Researcher: The target is a sigma-70 family RNA polymerase sigma factor from Verrucomicrobiota: MPLDHETILKHLFEARQRLSGVAWLMVRDAQAAEDLFQNVALKSVTKNVAFEHEGALLSWAMVSIKRESIDWLRKRKPETLGLEPEVLDLISEEWSTHPQAEGQRMEALRECIASVPEKSRQLLHLRYFDGHSCDEVARKVGANVDAVYQRLSRLHRQLKQCVEQKVAAASAAFPASDAAKAATTFPSP

The starting design is a 67-residue minibinder: SEEFAQDLKDPFNGFADQVREARQRAKEAGNDNEEDLQIVILVIKYYFDLQLEAAEKKQEAAEAAAQ

Computed backbone of the complex, before any changes:
């Protein structure tokens, strides 16, 4: 039996801090994050969506909060955020569609990050996990900001190449007919 | 909710802020193409998922301590 509306709202409000926290990470606006959570909660009981159990509901809510956050960012003027619509489309694709190839790219990236030198991994961690700007990273490692940027740029290219190689190797492990079809497609440079 | 946000380290750059800075730096370096931006977005997503996991563990510990 699908969850009734009272139970749906109970589960969502128990997860409110987690869901609004994800929205906050994306929009950096506490009121907007709370509004996004409330919109997701409203949709859970006003749309024709049925949930068989709590796990299905929370998975749907997590996907929904990420989509609503990207939609919120799109409605703000791009010059304010410095992001163009095609960049927001790329972000949305990464977050809302998870085909087999996308899962392979993320697993490949995990392996590639593990294989970079420790100093390079520390640099990535300061920039992306700790959330420091390039200026703040430069101060912490005792380098100028242009040097930090150039090191990060080189790391991104190295990671791109590493991921591409691992994904190509994983595709070769699939049936040969699928690999042959992929090989006849000429990706744009 | 403010305790959860505080645990995510301020001045934490939001997902959109990190993509914006990466795009700006790529334009300055002359490497502004879609495929190079896709790897940066993937890296940012990887670390965002790690941040979320860390924040969830910290929230769980704080809730247990408040019991």
């Amino acid at each position: 039996m699908p969850l009734d509306h009272e139970t749906i709202l109970k589960h969502l409000f128990e997860a409110r801090q987690r869901l609004s926290g994800v929205a906050w990470l994306m929009v950096r606006d506490a009121q907007a994050a709370e509004d996004l959570f409330q919109n997701v909660a409203l949709k859970s009981v006003t749309k024709n969506v049925a949930f068989e159990h709590e796990g299905a509901l929370l998975s749907w809510a997590m996907v929904s909060i990420k989509r609503e956050s990207i939609d919120w960012l799109r409605k703000r003027k791009p010059e304010t955020l410095g992001l163009e619509p095609e960049v927001l489309d790329l972000i949305s694709e990464e977050w809302s569609t998870h085909p087999q190839a996308e899962g392979q790219r993320m697993e490949a990236l995990r392996e590639c990050i593990a294989s970079v030198p420790e100093k390079s991994r520390q640099l990535l961690h300061l920039r992306y996990f700790d959330g420091h700007s390039c200026d703040e990273v430069a101060r912490k490692v005792g380098a100028n900001v242009d040097a930090v940027y150039q090191r990060l740029s080189r790391l991104h290219r190295q990671l791109k190449q590493c991921v591409e190689q691992k994904v190509a190797a994983a595709s070769a492990a699939f049936p040969a007919s699928d690999a042959a079809k992929a090989a006849t497609t000429f990706p744009s440079p | 909710s403010e305790e959860f946000a505080q645990d995510l380290k301020d001045p934490f750059n939001g997902f959109a802020d990190q993509v914006r800075e990466a795009r700006q730096r790529a334009k300055e370096a002359g490497n502004d193409n879609e495929e190079d931006l896709q790897i940066v977005i993937l890296v940012i997503k990887y670390y965002f998922d790690l941040q979320l996991e860390a924040a969830e563990k910290k929230q769980e510990a704080a809730e247990a301590a408040a019991q």

How does it sit on the target?

Modeller: The structures, and every verdict on whether binding rises, falls or holds, come from computation rather than measurement. The binder's third helix lays L42, V43, Y46 and Y47 against a largely hydrophobic surface that includes target M106, L109, I113 and Y128. Its second helix reaches target L73, L83 and I91. Salt bridges join binder R23 and K27 to target E84, and binder E35 and D36 to target K160.

Researcher: What does K45->M do in the third helix?

Modeller: It is predicted to be beneficial. The lysine lies against target E94 and M106 and pairs with E102. Methionine gives up that salt bridge but keeps the other contacts and adds target I91 and W95, suggesting that a flexible nonpolar chain suits this site. Nearby, binder F12 gains contacts while F15 and V19 lose some. This mutant becomes the parent sequence, the basis for further mutations and comparisons.

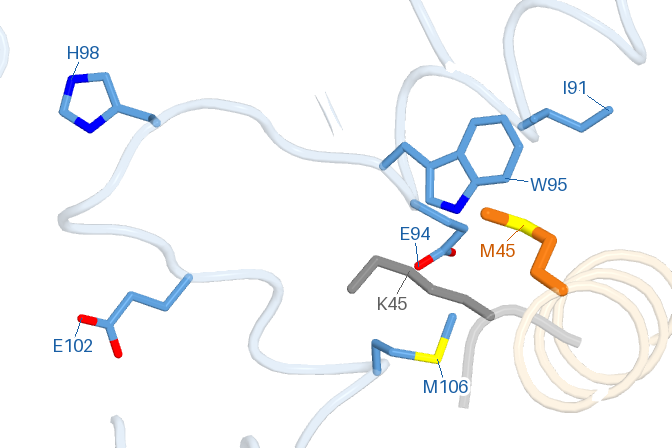
K45->M beside target I91, E94, W95, E102 and M106, with the old side chain gray, the new one orange and target residues blue. Dashes in these pictures mark polar contacts in a single prediction; the description keeps to bonds found in a majority of the models.

Researcher: How about Q18->N + I39->F + V43->I?

Modeller: This mutant is expected to be a stronger binder, and it becomes the parent sequence. In the second helix, N18 hydrogen-bonds to target R127 and the Y128 backbone, where glutamine bonded to the R127 backbone. In the third, F39 retains target L159 and K160 and adds V163, while I43 retains target L109 and Y128 and adds H156. Fuller packing may help, but no single mutation can take the credit.

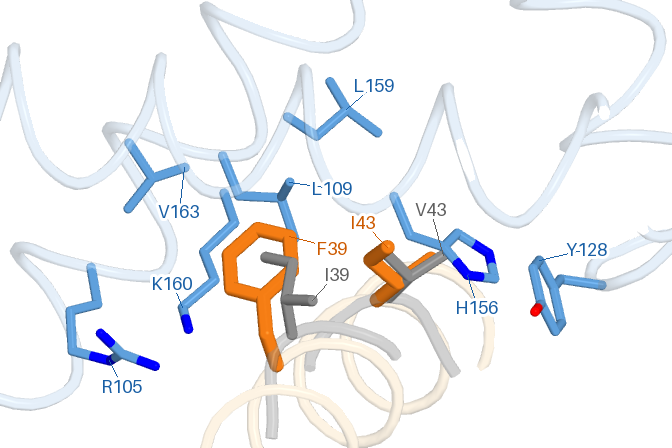
I39->F and V43->I with target L109, Y128, H156, L159, K160 and V163.

Researcher: And Q6->N + F39->M?

Modeller: That is predicted to bind worse. Position 6, in the first helix, has no lasting target contact either way. Methionine touches the same target residues as phenylalanine, L159, K160 and V163, so those contacts don't explain the drop. The rigid ring may fit more snugly. Binder N18 also loses its bond to the target Y128 backbone.

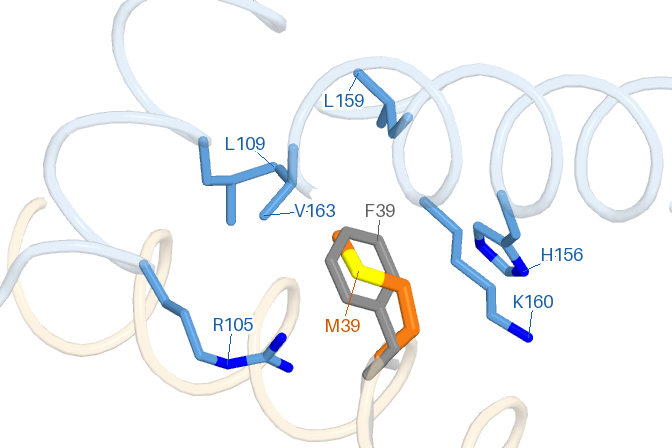
F39->M with target L159, K160 and V163.

Researcher: What happens with V19->L in the second helix?

Modeller: It is predicted to be neutral, so valine stays. Leucine extends the contact with target L83 to V87 and I91, but binder F15 and I41 lose touch with that same I91. The gains and losses may cancel.

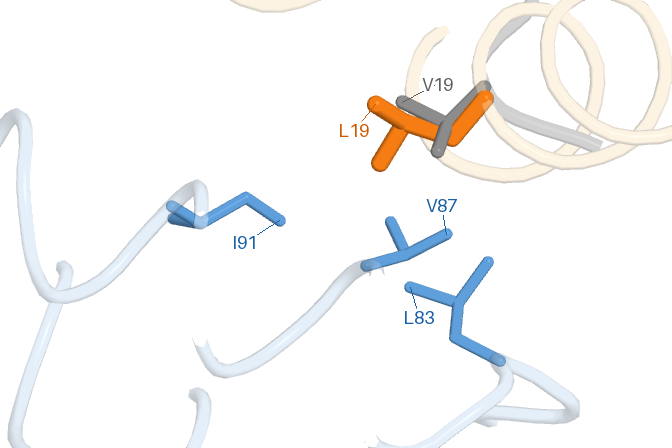
V19->L with target L83, V87 and I91.

Researcher: What about Q6->R + F15->Q?

Modeller: The pair is expected to reduce affinity greatly. Position 6 still has no steady partner. In the second helix, F15 rests on target I91, whereas glutamine meets target Y128, and binder F12 leaves target M26 and L73. Putting a polar amide in place of a hydrophobic ring probably unsettles this cluster.

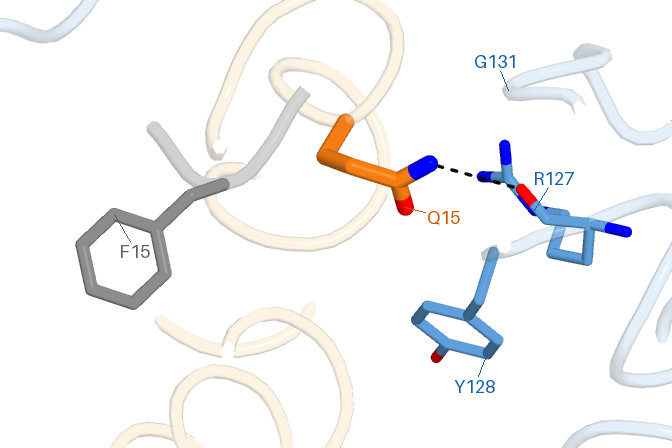
F15->Q with target R127, Y128 and G131, the old binder overlaid on the new pose.

Researcher: How does F15->V + E21->T fare?

Modeller: It is predicted to bind far worse. Valine touches target L83 instead of I91, and position 21, on the same helix, trades a glancing contact with target R127 for packing against Y149. The binder shifts, and its N18 and R20 lose hydrogen bonds to the target backbone. Both mutants lacking F15 suggest that its ring helps seat the helix, though neither isolates it.

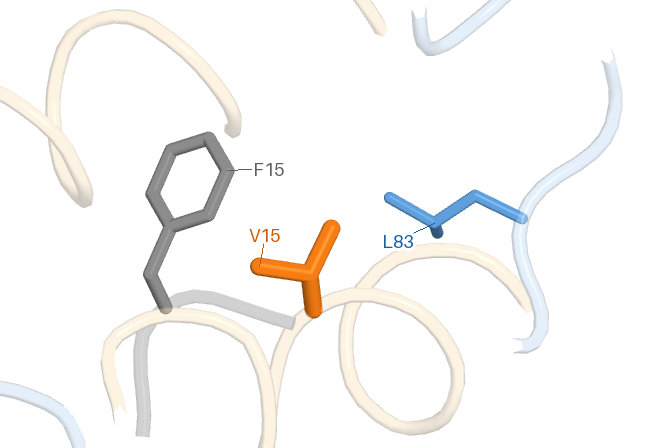
F15->V with target L83, the old binder overlaid on the new pose.

Researcher: What is the prediction for F39->W + I43->M?

Modeller: Expect a much weaker binder. Tryptophan exchanges target V163 for H156, and methionine exchanges target H156 for L124. The binder moves, its F12 changes partners, and its F15 leaves target I91. A bulkier ring beside a longer chain may be more than this surface accommodates in the original pose.

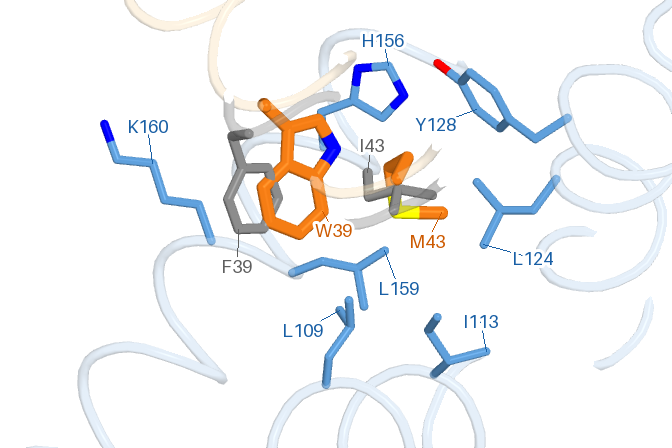
F39->W and I43->M with target L109, L124, Y128, H156, L159 and K160.

Researcher: And K27->F, in the second helix?

Modeller: Predicted binding is about the same, and lysine is kept. Its salt bridge to target E84 disappears, and phenylalanine finds no stable contact. That bridge seems dispensable, perhaps because binder R23 also pairs with the same glutamate.

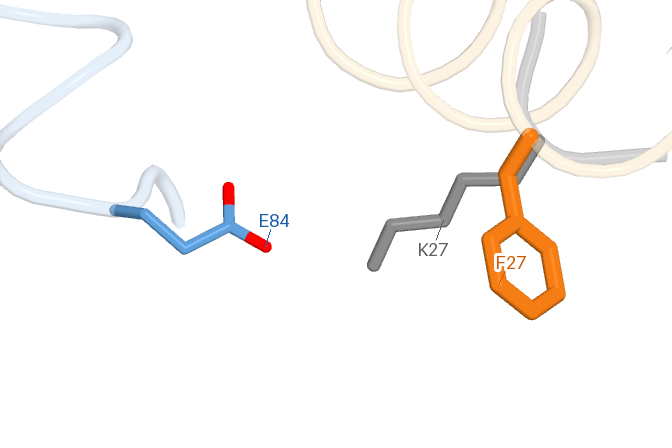
K27->F with target E84.

Researcher: What does D10->E + R25->V do?

Modeller: It is predicted to be strongly deleterious. Binder D10, in a loop, only grazes target R28, and glutamate makes no steady contact. In the second helix, R25 lies against target Y149 and hydrogen-bonds to it, while valine hardly reaches it. Losing a long polar side chain there may matter, although the loop mutation could contribute, and binder F12, K27 and F48 also lose contacts.

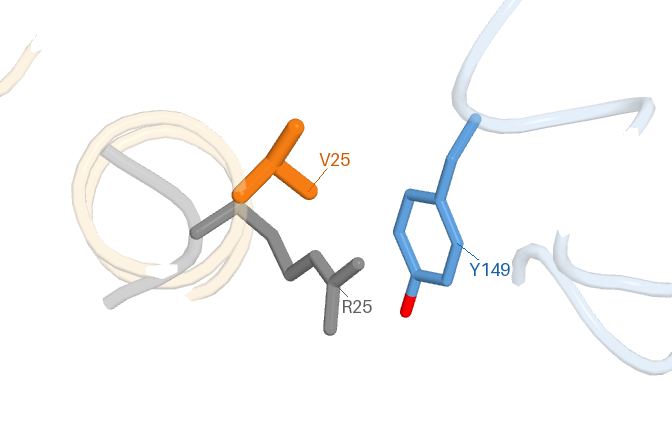
R25->V with target Y149.

Researcher: How about Y47->Q + E60->Q, both in the third helix?

Modeller: This mutant is expected to be a far weaker binder. Position 60 has no persistent target contact before or after. Y47 nestles against target L124, Y128 and F129, of which glutamine keeps only Y128. The likeliest cause is the loss of a broad aromatic face from this hydrophobic patch.

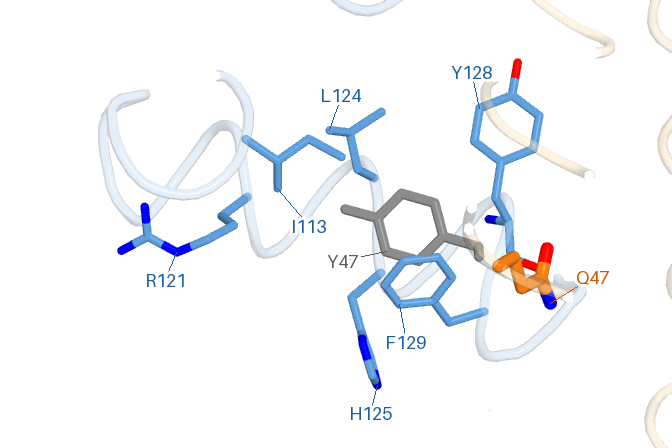
Y47->Q with target L124, H125, Y128 and F129.

Researcher: What comes of R25->E + Q51->M?

Modeller: Together they are expected to enhance affinity, and both enter the parent sequence. Position 25 leaves target Y149 to form a salt bridge with R127, which loses its hydrogen bond to binder N18. Unlike valine, glutamate thus replaces one polar interaction with another. In the third helix, M51 gives up glutamine's bond to the target F129 backbone but still lies against that residue, a natural partner for a nonpolar chain. Either mutation, or both, could supply the gain.

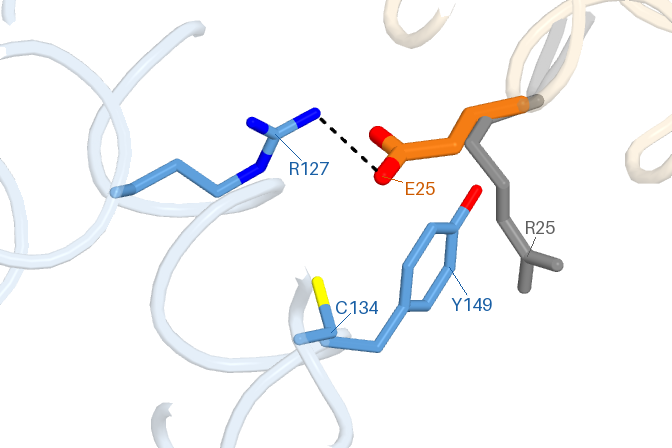
R25->E with target R127, C134 and Y149.

Researcher: And E34->P?

Modeller: It is predicted to be neutral and is not carried forward. Glutamate rests against target L90, which proline only brushes. Proline is often tolerated at the start of a helix, which may explain its small effect here at the head of the third.

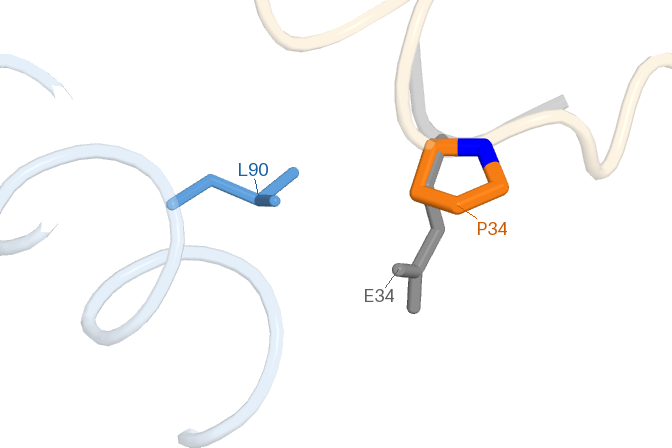
E34->P with target L90.

Researcher: What about F12->R + L42->K?

Modeller: That is predicted to be deleterious. At the start of the second helix, F12 sits among target M26, I70, L73 and L81. Of these, arginine keeps only M26, bonding to its backbone, and it comes close to the positive target R28. In the third helix, K42 keeps leucine's contacts with target M106 and L109 and forms salt bridges with E94 and E102, but lies near R105. Repulsion and lost hydrophobic packing probably outweigh the new polar bonds.

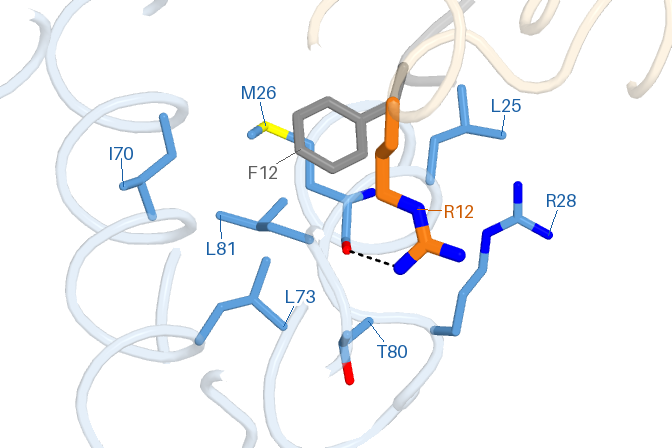
F12->R with target M26, R28, I70, L73 and L81.

Researcher: How does A22->D + E25->Y + I43->H compare?

Modeller: It is predicted to bind much worse. In the second helix, D22 pairs with target R127, which alanine scarcely met, and hydrogen-bonds to target Y128. Y25 trades the salt bridge to target R127 for contacts with C134 and Y149. H43 keeps isoleucine's partners, adds target L124 and L159, and bonds to H156. Burying polar groups may cost more than these contacts return, and binder R20, E35 and Q38 also lose interactions. The individual mutations' effects can't be separated.

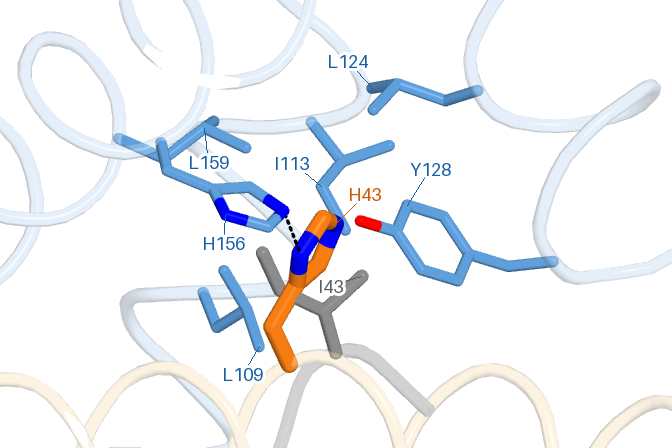
I43->H with target L109, L124, Y128, H156 and L159.

Researcher: What happens with N13->L + A16->L + N33->D?

Modeller: Affinity is expected to stay much the same, so the parent sequence stands. Position 13 in the second helix and position 33 in a loop have no steady target contact in either form. L16 settles against target L81, where alanine only skimmed L81 and L83, but this apparently adds little.

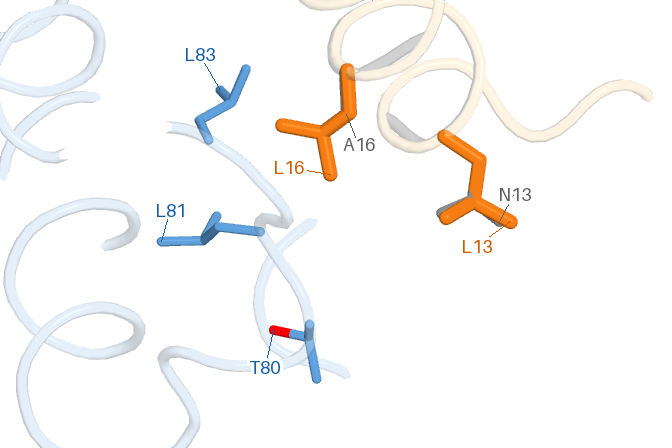
A16->L and N13->L with target T80, L81 and L83.

Researcher: And R23->A, in the second helix?

Modeller: It is predicted to be neutral, and arginine stays. Alanine loses the salt bridge to target E84 and most of the contact with V87, while binder E35 loses its bridge to target K160. As with binder K27, one link to target E84 appears expendable.

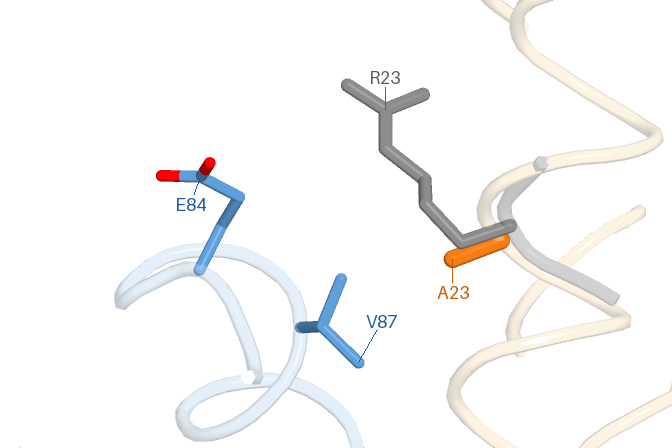
R23->A with target E84 and V87.

Researcher: Which design is best overall?

Modeller: The one carrying Q18->N + R25->E + I39->F + V43->I + K45->M + Q51->M. It is predicted to bind far better than the starting design, with a confidently modelled interface. Its sequence is: SEEFAQDLKDPFNGFADNVREARQEAKEAGNDNEEDLQFVILIIMYYFDLMLEAAEKKQEAAEAAAQ

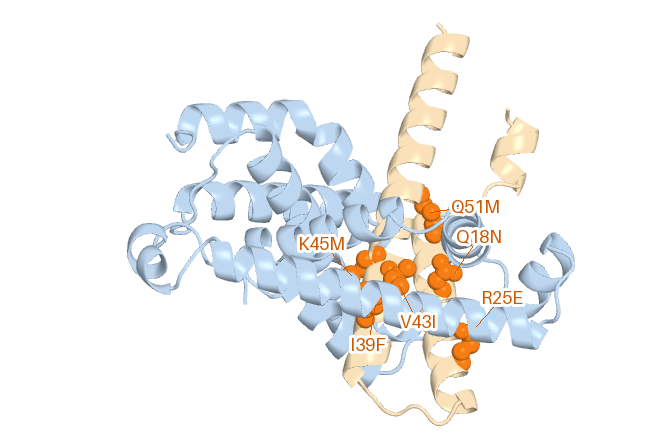
The whole final complex, with the target pale blue, the binder pale orange and side chains that differ from the start as orange spheres.

Researcher: So what does this target want from a binder?

Modeller: The predictions favor a well-fitted hydrophobic face across two helices. On the third, that means aromatic Y47 against target L124, Y128 and F129, phenylalanine at 39 against target L159 and V163, aliphatic residues at 42 and 43 against target L109, and methionine at 45 beside target I91 and W95. On the second, they favor F12 against target M26, I70 and L73, and F15 against target I91.

Around that core, they favor N18 bonding to the target Y128 backbone, and E25 pairing with target R127 in combination with M51 on target F129. Apart from methionine at 45, these preferences are inferred from mutations made together. Binder positions 13, 16, 19, 23, 27, 33 and 34 tolerate the substitutions tried.

The predictions argue against removing the rings at 15 and 47, placing positive charges at 12 and 42 near target arginines, crowding 39 and 43, or burying a polar side chain at 43. They favor side chains that match the local shape and polarity over those that merely add contacts.